# Designing a nanobody against a polymerase beta nucleotidyltransferase domain-containing protein

The target was a bacterial polymerase beta nucleotidyltransferase domain-containing protein.

Target sequence: MELDTVTVTQRKEALERELHRIIATLIEQYKPEKIILFGSLATGRMHEWSDIDLLIIKETDKRPLDRPTDIMAMRNYPRIAMDIFIYTPQELAYLMKHGSQFIEEILEQGKVLYEKDNQGVASSSA

Starting nanobody, numbered sequentially along the chain: QVQLQESGGGVVGPGGSLRLACAFSGRISSVTAFAWFRQTPGEERDFVAAINVRDGSTSYGDFVEGRFTITRDNAKNTVNLQMNFLKPEDTADYYCAAVLPLRGLRFRDYWGQGTQVTVSS

Predicted complex (target, then binder):
């Protein structure tokens, strides 16, 4: 075990720096509707294998399994392990309506890091 | 355990060619997409090329300008980057990355250690 209090703190700071970079890159290049951080970084329960966990809400006609290709094609994509989910707004709404425990946990324990104004105003000005 | 290993880097003169390979420890058919990135010291990482494994579609960074080609070689279980008409500006460490689906449509990226390409007169 090479982790101790100093190592965990240094890893948390590195992950947060990379998180800041990936959020900025996603907003600029992928242009999602919403980004939610969840998992250990959102709850503050860091451990030696903590990764960035993101739920990304994006309007897209792409098949679910093909969606990550667009994120890989971004400029300045960070070299750090991430777990991502990419849903459309309608898929998220469906999962919420049908009581998805997974989505409920993300919404309860996660942090909304970015949200485009989905009341129509932000879409019209973008 | 997922591992990616780049090879094929080296030193070449301007206008020359190199072929990079990315060896993948698992089945390429289990991967959503492979990509190549490059980084020079003190600079941010630039996107070079990506290939979607399911349909073979590709994309390239603007600076590529048709000079590079990403392909997959199922027989060798590699993803290759053919680089032609190399310029000094192409000098960088080149990294291979893969995005894999996990349970529940969760996606995770994995990275190689990089291979150096140096273009010098």
């Amino acid at each position: 075990m090479e982790l101790d209090t100093v190592t965990v703190t240094q890893r948390k700071e590195a992950l947060e720096r990379e998180l800041h970079r990936i959020i900025a890159t996603l907003i600029e290049q992928y242009k999602p509707e919403k980004i939610i951080l969840f998992g250990s970084l959102a709850t503050g329960r860091m451990h030696e294998w903590s990764d960035i966990d993101l739920l990304i809400i994006k309007e897209t006609d792409k098949r679910p399994l093909d969606r990550p290709t667009d994120i890989m094609a971004m400029r300045n994509y960070p070299r750090i392990a991430m777990d991502i989910f990419i849903y459309t707004p309608q898929e998220l709404a469906y999962l919420m309506k049908h009581g998805s425990q997974f989505i409920e946990e993300i919404l309860e324990q996660g942090k909304v890091l970015y949200e485009k104004d989905n009341q129509g105003v932000a879409s019209s000005s973008a | 355990q997922v591992q990616l290993q780049e090879s094929g880097g080296g030193v070449v003169g301007p206008g020359g060619s190199l072929r990079l390979a990315c060896a993948f420890s698992g089945r390429i058919s289990s991967v959503t997409a492979f990509a190549w990135f490059r980084q020079t010291p003190g600079e941010e990482r630039d996107f070079v090329a990506a290939i979607n494994v399911r349909d073979g579609s590709t994309s390239y960074g603007d600076f590529v300008e048709g000079r590079f080609t990403i392909t997959r070689d199922n027989a060798k279980n590699t993803v290759n980057l053919q680089m032609n008409f190399l310029k000094p500006e192409d000098t960088a460490d080149y990294y291979c990355a893969a995005v894999l689906p996990l349970r529940g449509l969760r996606f995770r990226d994995y990275w190689g250690q990089g291979t150096q390409v140096t273009v010098s007169s």

All structures and binding outcomes described here were computed from models, and none was measured.

## The CDR2 and CDR3 contacts

The first variant combined R54D in CDR2 with R106H in CDR3, and its predicted affinity was lower than that of the starting design. The binder's R54 had formed a salt bridge with target D66 and lain against target R63, despite their like charges. R106 had paired with target D83 and rested on F85. The variant could not be placed reliably on the target, so its contacts were unknown. Both changes probably cost a charge pairing, since aspartate repels aspartate and histidine is short and mostly neutral.

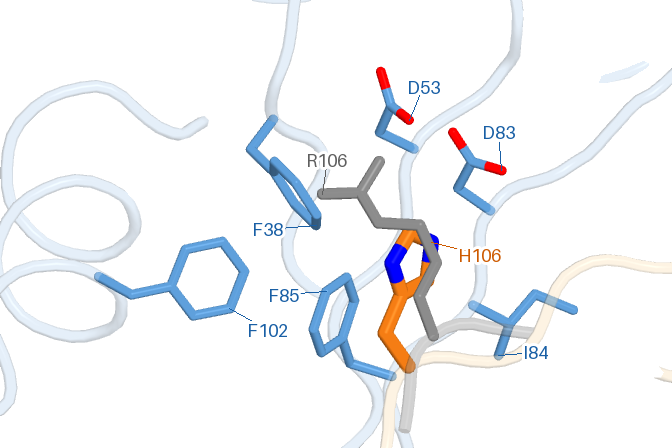
R106H is shown near target D83 and F85, with the old side chain in gray, the new one in orange and target residues in blue. Here and below, any dashes link polar atoms that lie close in one sampled model; the discussion ignores those that don't recur across predictions.

A97I and F107L, both in CDR3, were predicted to diminish binding sharply. A97 had only grazed target M72, whereas F107 had sat against target L65 and P68 and made a backbone hydrogen bond with I84. No dependable model of the complex emerged. Leucine may have filled that nonpolar site less well than a flat ring, or isoleucine may have crowded position 97.

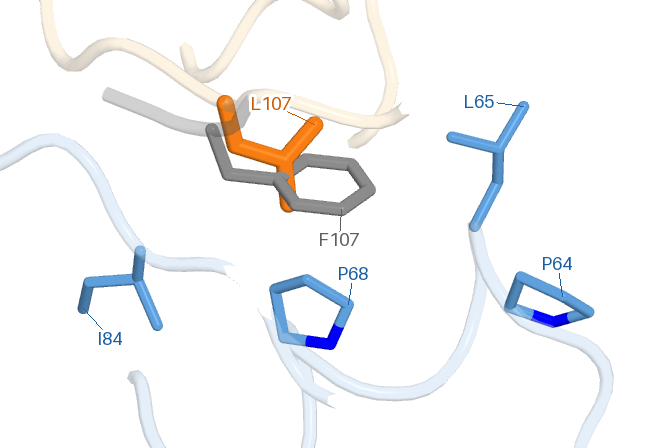
F107L is shown with target P64, L65, P68 and I84.

Pairing R54W with L105I gave a variant that underperformed badly in silico. Tryptophan could not reproduce the salt bridge from R54 to target D66. Isoleucine branches closer to the backbone than leucine and may have disturbed the fit of L105 against target P64 and L65. With the binding mode uncertain, both explanations remained inferences.

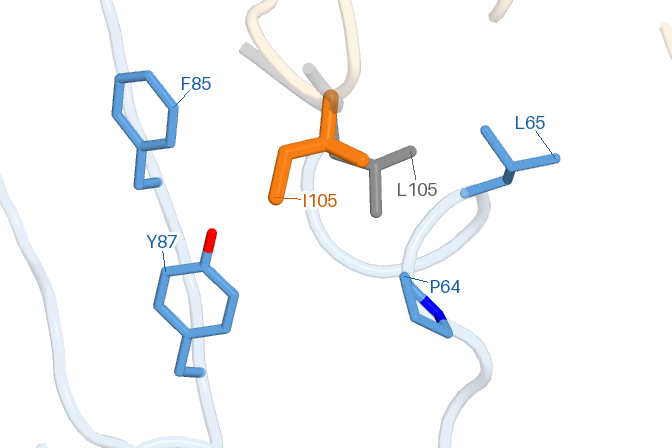
L105I is shown beside target P64, L65, F85 and Y87.

## The surface around target P68, M72 and Y77

With T32V in CDR1 and D109M in CDR3, predicted affinity was higher. T32 had only brushed target L65, P68 and T69, while the similarly sized but nonpolar valine settled against P68. D109 had touched target Y77 and hydrogen-bonded to the backbone of M82. Methionine gave up that bond but contacted both M72 and Y77. Elsewhere, binder E44 gained a salt bridge with target R21, and binder R108 lost one with target D51. Removing a charge from largely nonpolar surroundings may have helped, though neither change was tested alone. This became the best design so far, and both changes were carried forward.

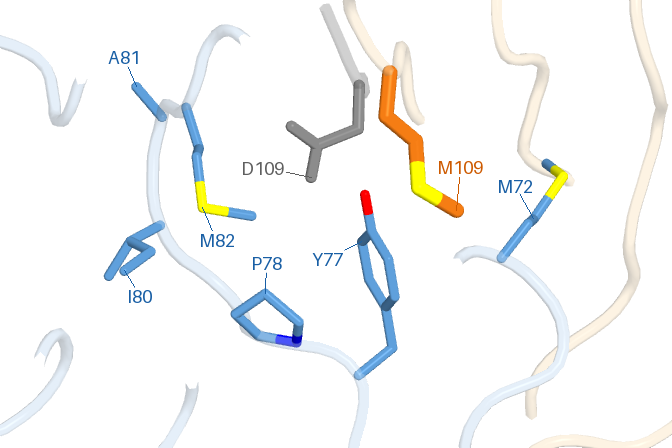
D109M is shown among target M72, Y77, P78 and M82.

The next variant added F34I and A35Q in CDR1 and was predicted to bind more weakly. The faint contact between F34 and target M72 disappeared. Q35 stayed against M72, as alanine had, and added a hydrogen bond to its backbone. Binder R108 regained its pairing with target D51, while binder R45 came close to the like-charged target R79. These mixed contacts did not clearly explain the loss, and the changes were dropped.

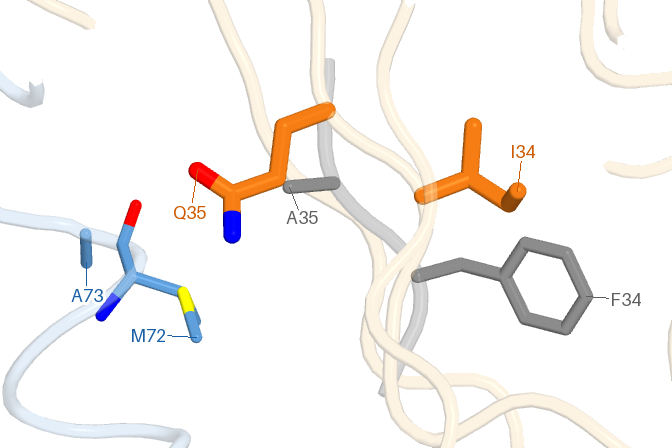
A35Q and F34I are shown with target M72 and A73.

V99R together with F107M was computed to be strongly unfavorable. The binder's V99 had nestled against target P68 and M72, next to the site held by F107. The modeled complex was too uncertain to supply new contacts. A long, charged arginine probably suited this greasy patch poorly, and flexible methionine may have been a poor substitute for the rigid ring.

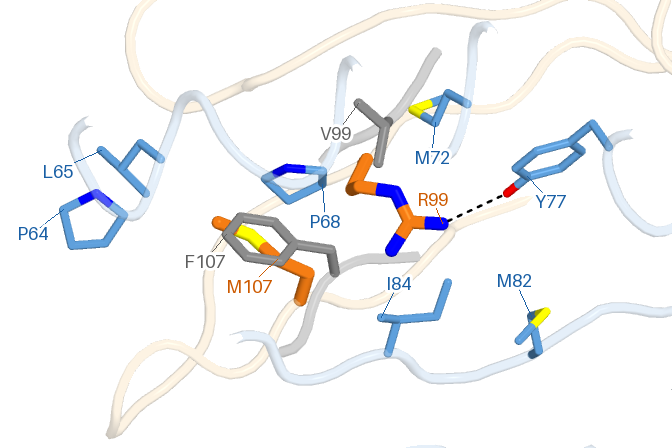
F107M and V99R are shown near target L65, P68, M72 and I84.

## The interface rim and the strand around target D83

S59A in CDR2 and R108H in CDR3 left predicted affinity about the same. S59 had scarcely reached target A73, and alanine made no lasting contact. Histidine exchanged the salt bridge between R108 and target D83 for hydrogen bonds to D83 and the backbone of M82. There were also shifts around binder E44 and R45. A polar partner for D83 therefore seemed sufficient at position 108, even without a full charge. The best design so far was unchanged.

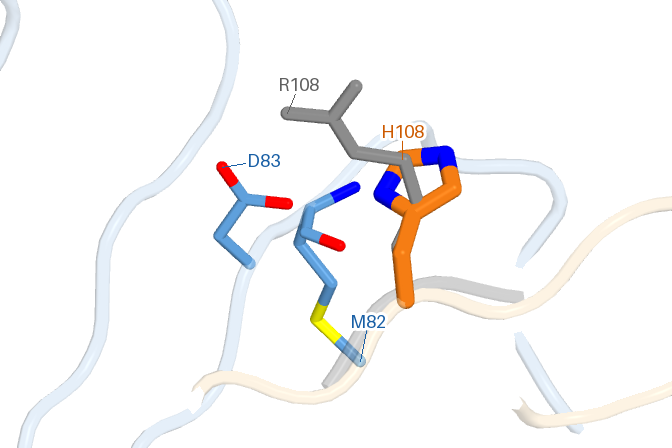
R108H is shown beside target M82 and D83.

V32A with S59G also performed about as well in silico as the best design so far, and was not kept. Alanine lost the contact between V32 and target P68 and only skimmed L65 and T69. G59 had no steady partner, while binder F47 picked up target M72. Valine thus appeared dispensable, hinting that the earlier gain owed more to position 109.

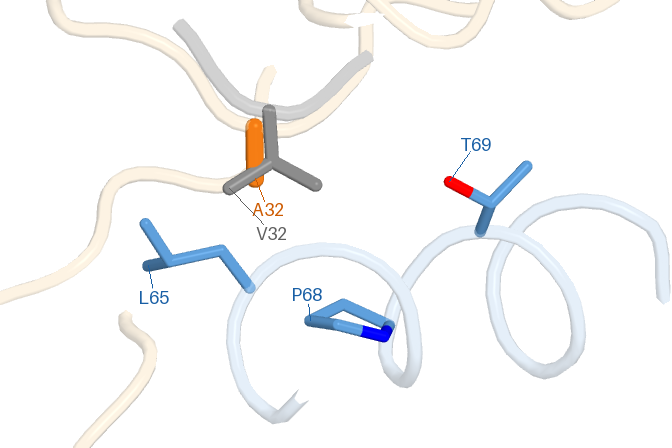
V32A is shown with target L65, P68 and T69.

Changing the neighboring CDR3 residues with F107H and R108L made predicted affinity far lower. No trustworthy arrangement of the two proteins was found. Histidine put a smaller, polar ring where F107 had met target L65 and P68, and leucine could offer target D83 neither a charge nor a side-chain hydrogen bond.

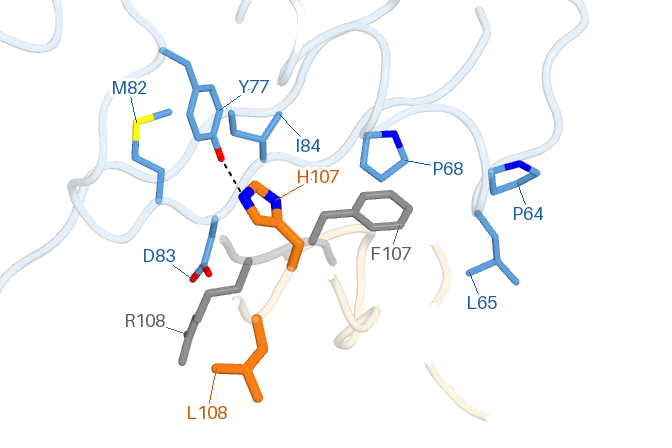
F107H and R108L are shown near target L65, P68, D83 and I84.

F107H was then combined with R108V, and this variant was predicted to bind much more weakly than the best design so far. Its placement was again unresolved. Valine, like leucine, could not replace the salt bridge to target D83. Because both variants contained F107H, they did not establish whether a nonpolar residue at 108 was harmful in itself.

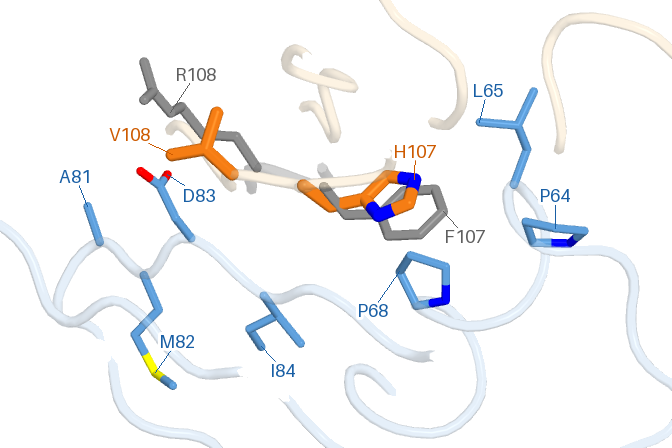
F107H and R108V are shown with target P68, M82, D83 and I84.

## Target D66 and the patch around P64

A variant carrying R54A and F107W underperformed by a wide margin in silico. Alanine removed the side chain that had paired with target D66, and tryptophan may have been too bulky for the site by target L65 and P68. The model gave no credible binding mode, so the two effects could not be separated.

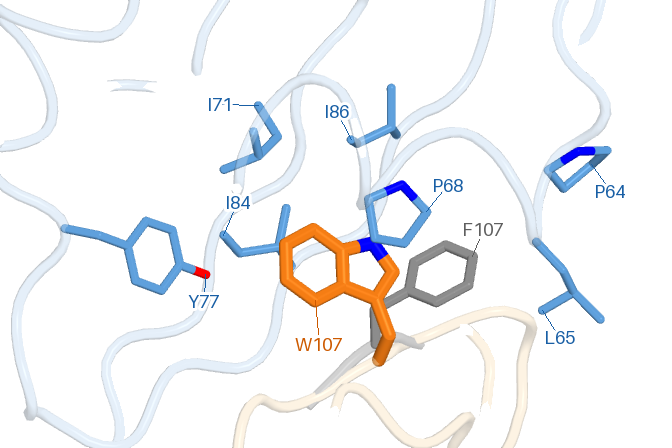
F107W is shown among target L65, P68, I71, I84 and I86.

N52R in CDR2 with R103G in CDR3 was predicted to boost binding. N52 had hydrogen-bonded to target D66 and T69. Arginine instead lay against D66 and formed a salt bridge with it, although it also approached the positive target K62. Position 103 had no persistent target contact before or after. The added charge pairing was the likeliest explanation, but glycine could have helped by altering the loop. Both changes were carried forward in the new best design so far.

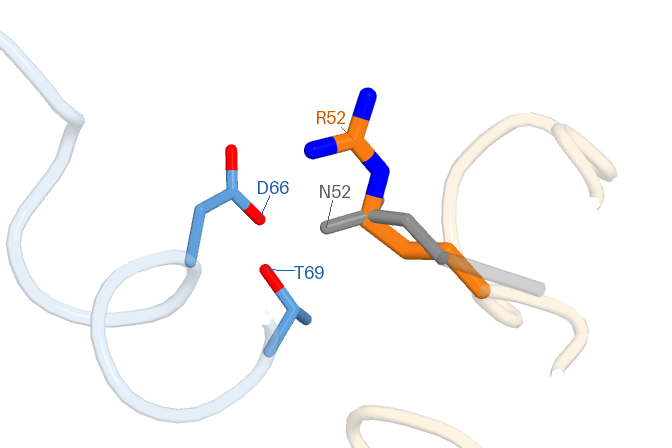
N52R is shown with target D66 and T69.

G104P and L105Y, adjacent in CDR3, were computed to be favorable. The light contact at position 104 moved from target F85 and Y87 to P64 and L65. L105 had by now been resting on target P64 and Y87. Tyrosine kept those contacts, reached E91 and made a backbone hydrogen bond with I86, while binder A33 gained contact with target M72. Proline may have stiffened the loop as the larger ring covered more surface. The pair was kept, making this the best design so far.

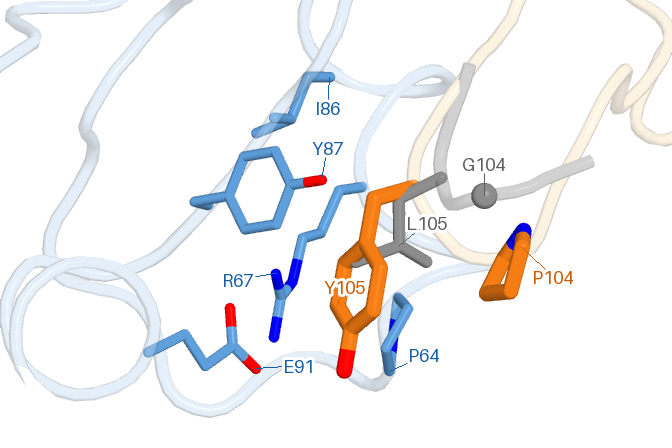
L105Y and G104P are shown near target P64, I86, Y87 and E91.

## Target M72 and the M82 to F85 strand

A33L in CDR1 with R106N in CDR3 was predicted to diminish binding greatly. Leucine preserved the contact of A33 with target M72 and added T69, and binder F37 also met M72. Asparagine still rested on target F85, but the salt bridge from R106 to D83 was gone. That loss was the plausible cause, consistent with the earlier variant containing R106H, although strain from the larger leucine could not be excluded. Neither change was kept.

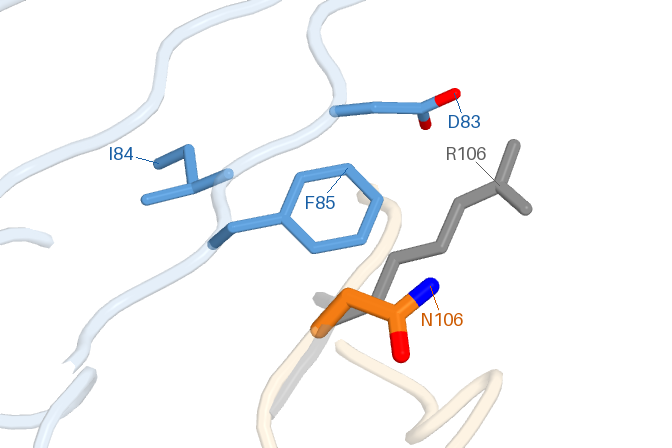
R106N is shown beside target D83, I84 and F85.

After S30L in CDR1 and M109N in CDR3, predicted affinity was essentially unchanged. Position 30 made no steady target contact in either form. Asparagine traded the nonpolar contacts of M109 with target M72 and Y77 for hydrogen bonds to Y77 and the backbones of I80 and M82, and it lay against M82. Binder A33 lost contact with M72. Since two quite different neutral residues served comparably, the drawback of the original aspartate may have been its charge. The best design so far stayed as it was.

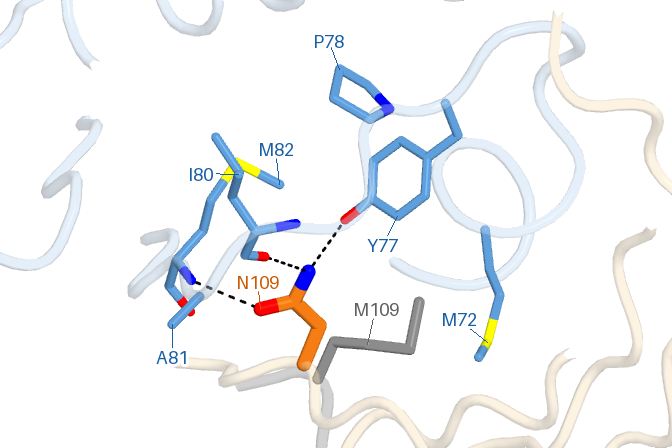
M109N is shown among target M72, Y77, I80 and M82.

## What this target wants from a binder

The best design overall carried T32V, N52R, R103G, G104P, L105Y and D109M. It had a confidently modeled interface and was predicted to bind far more tightly than the starting nanobody.

Final sequence: QVQLQESGGGVVGPGGSLRLACAFSGRISSVVAFAWFRQTPGEERDFVAAIRVRDGSTSYGDFVEGRFTITRDNAKNTVNLQMNFLKPEDTADYYCAAVLPLGPYRFRMYWGQGTQVTVSS

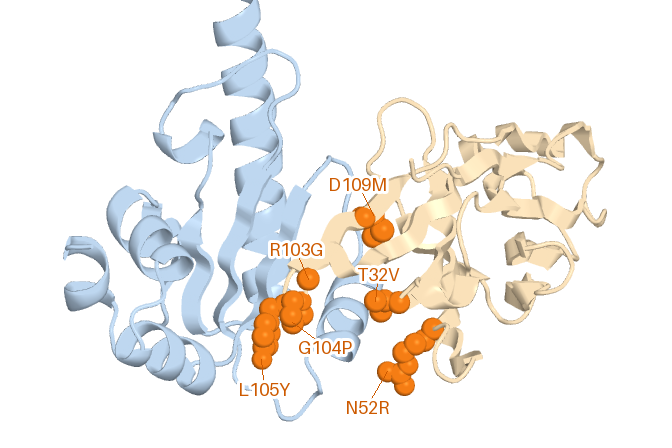
The whole final complex is shown with the target in pale blue, the binder in pale orange and the side chains that differ from the start as orange spheres.

The predictions favor a nonpolar center, with binder F107 against target L65, P68 and I86, V99 against P68 and M72, and small residues at 33 and 35. Every variant that replaced F107 was computed to be far less favorable, though each carried a second change. Beside this center, they favor tyrosine at 105 following proline at 104, with the backbones of binder residues 105 and 107 bonded to the target strand at I86 and I84.

They also favor arginines facing the target's aspartates, at binder positions 52 and 54 for D66 and at 106 for D83. Position 108 accepted arginine or histidine, and position 109 did well with a neutral methionine or asparagine. Binder framework residues F37, E44, R45, D46, F47 and W111 completed the modeled interface along target A73 to R79, but were never varied. Positions 30, 32 and 59 appeared tolerant.

Since all changes came in pairs, the cautions are inferences. The predictions argue against replacing F107, putting a charge at 99, restoring aspartate at 109, or removing the arginines at 54 and 106.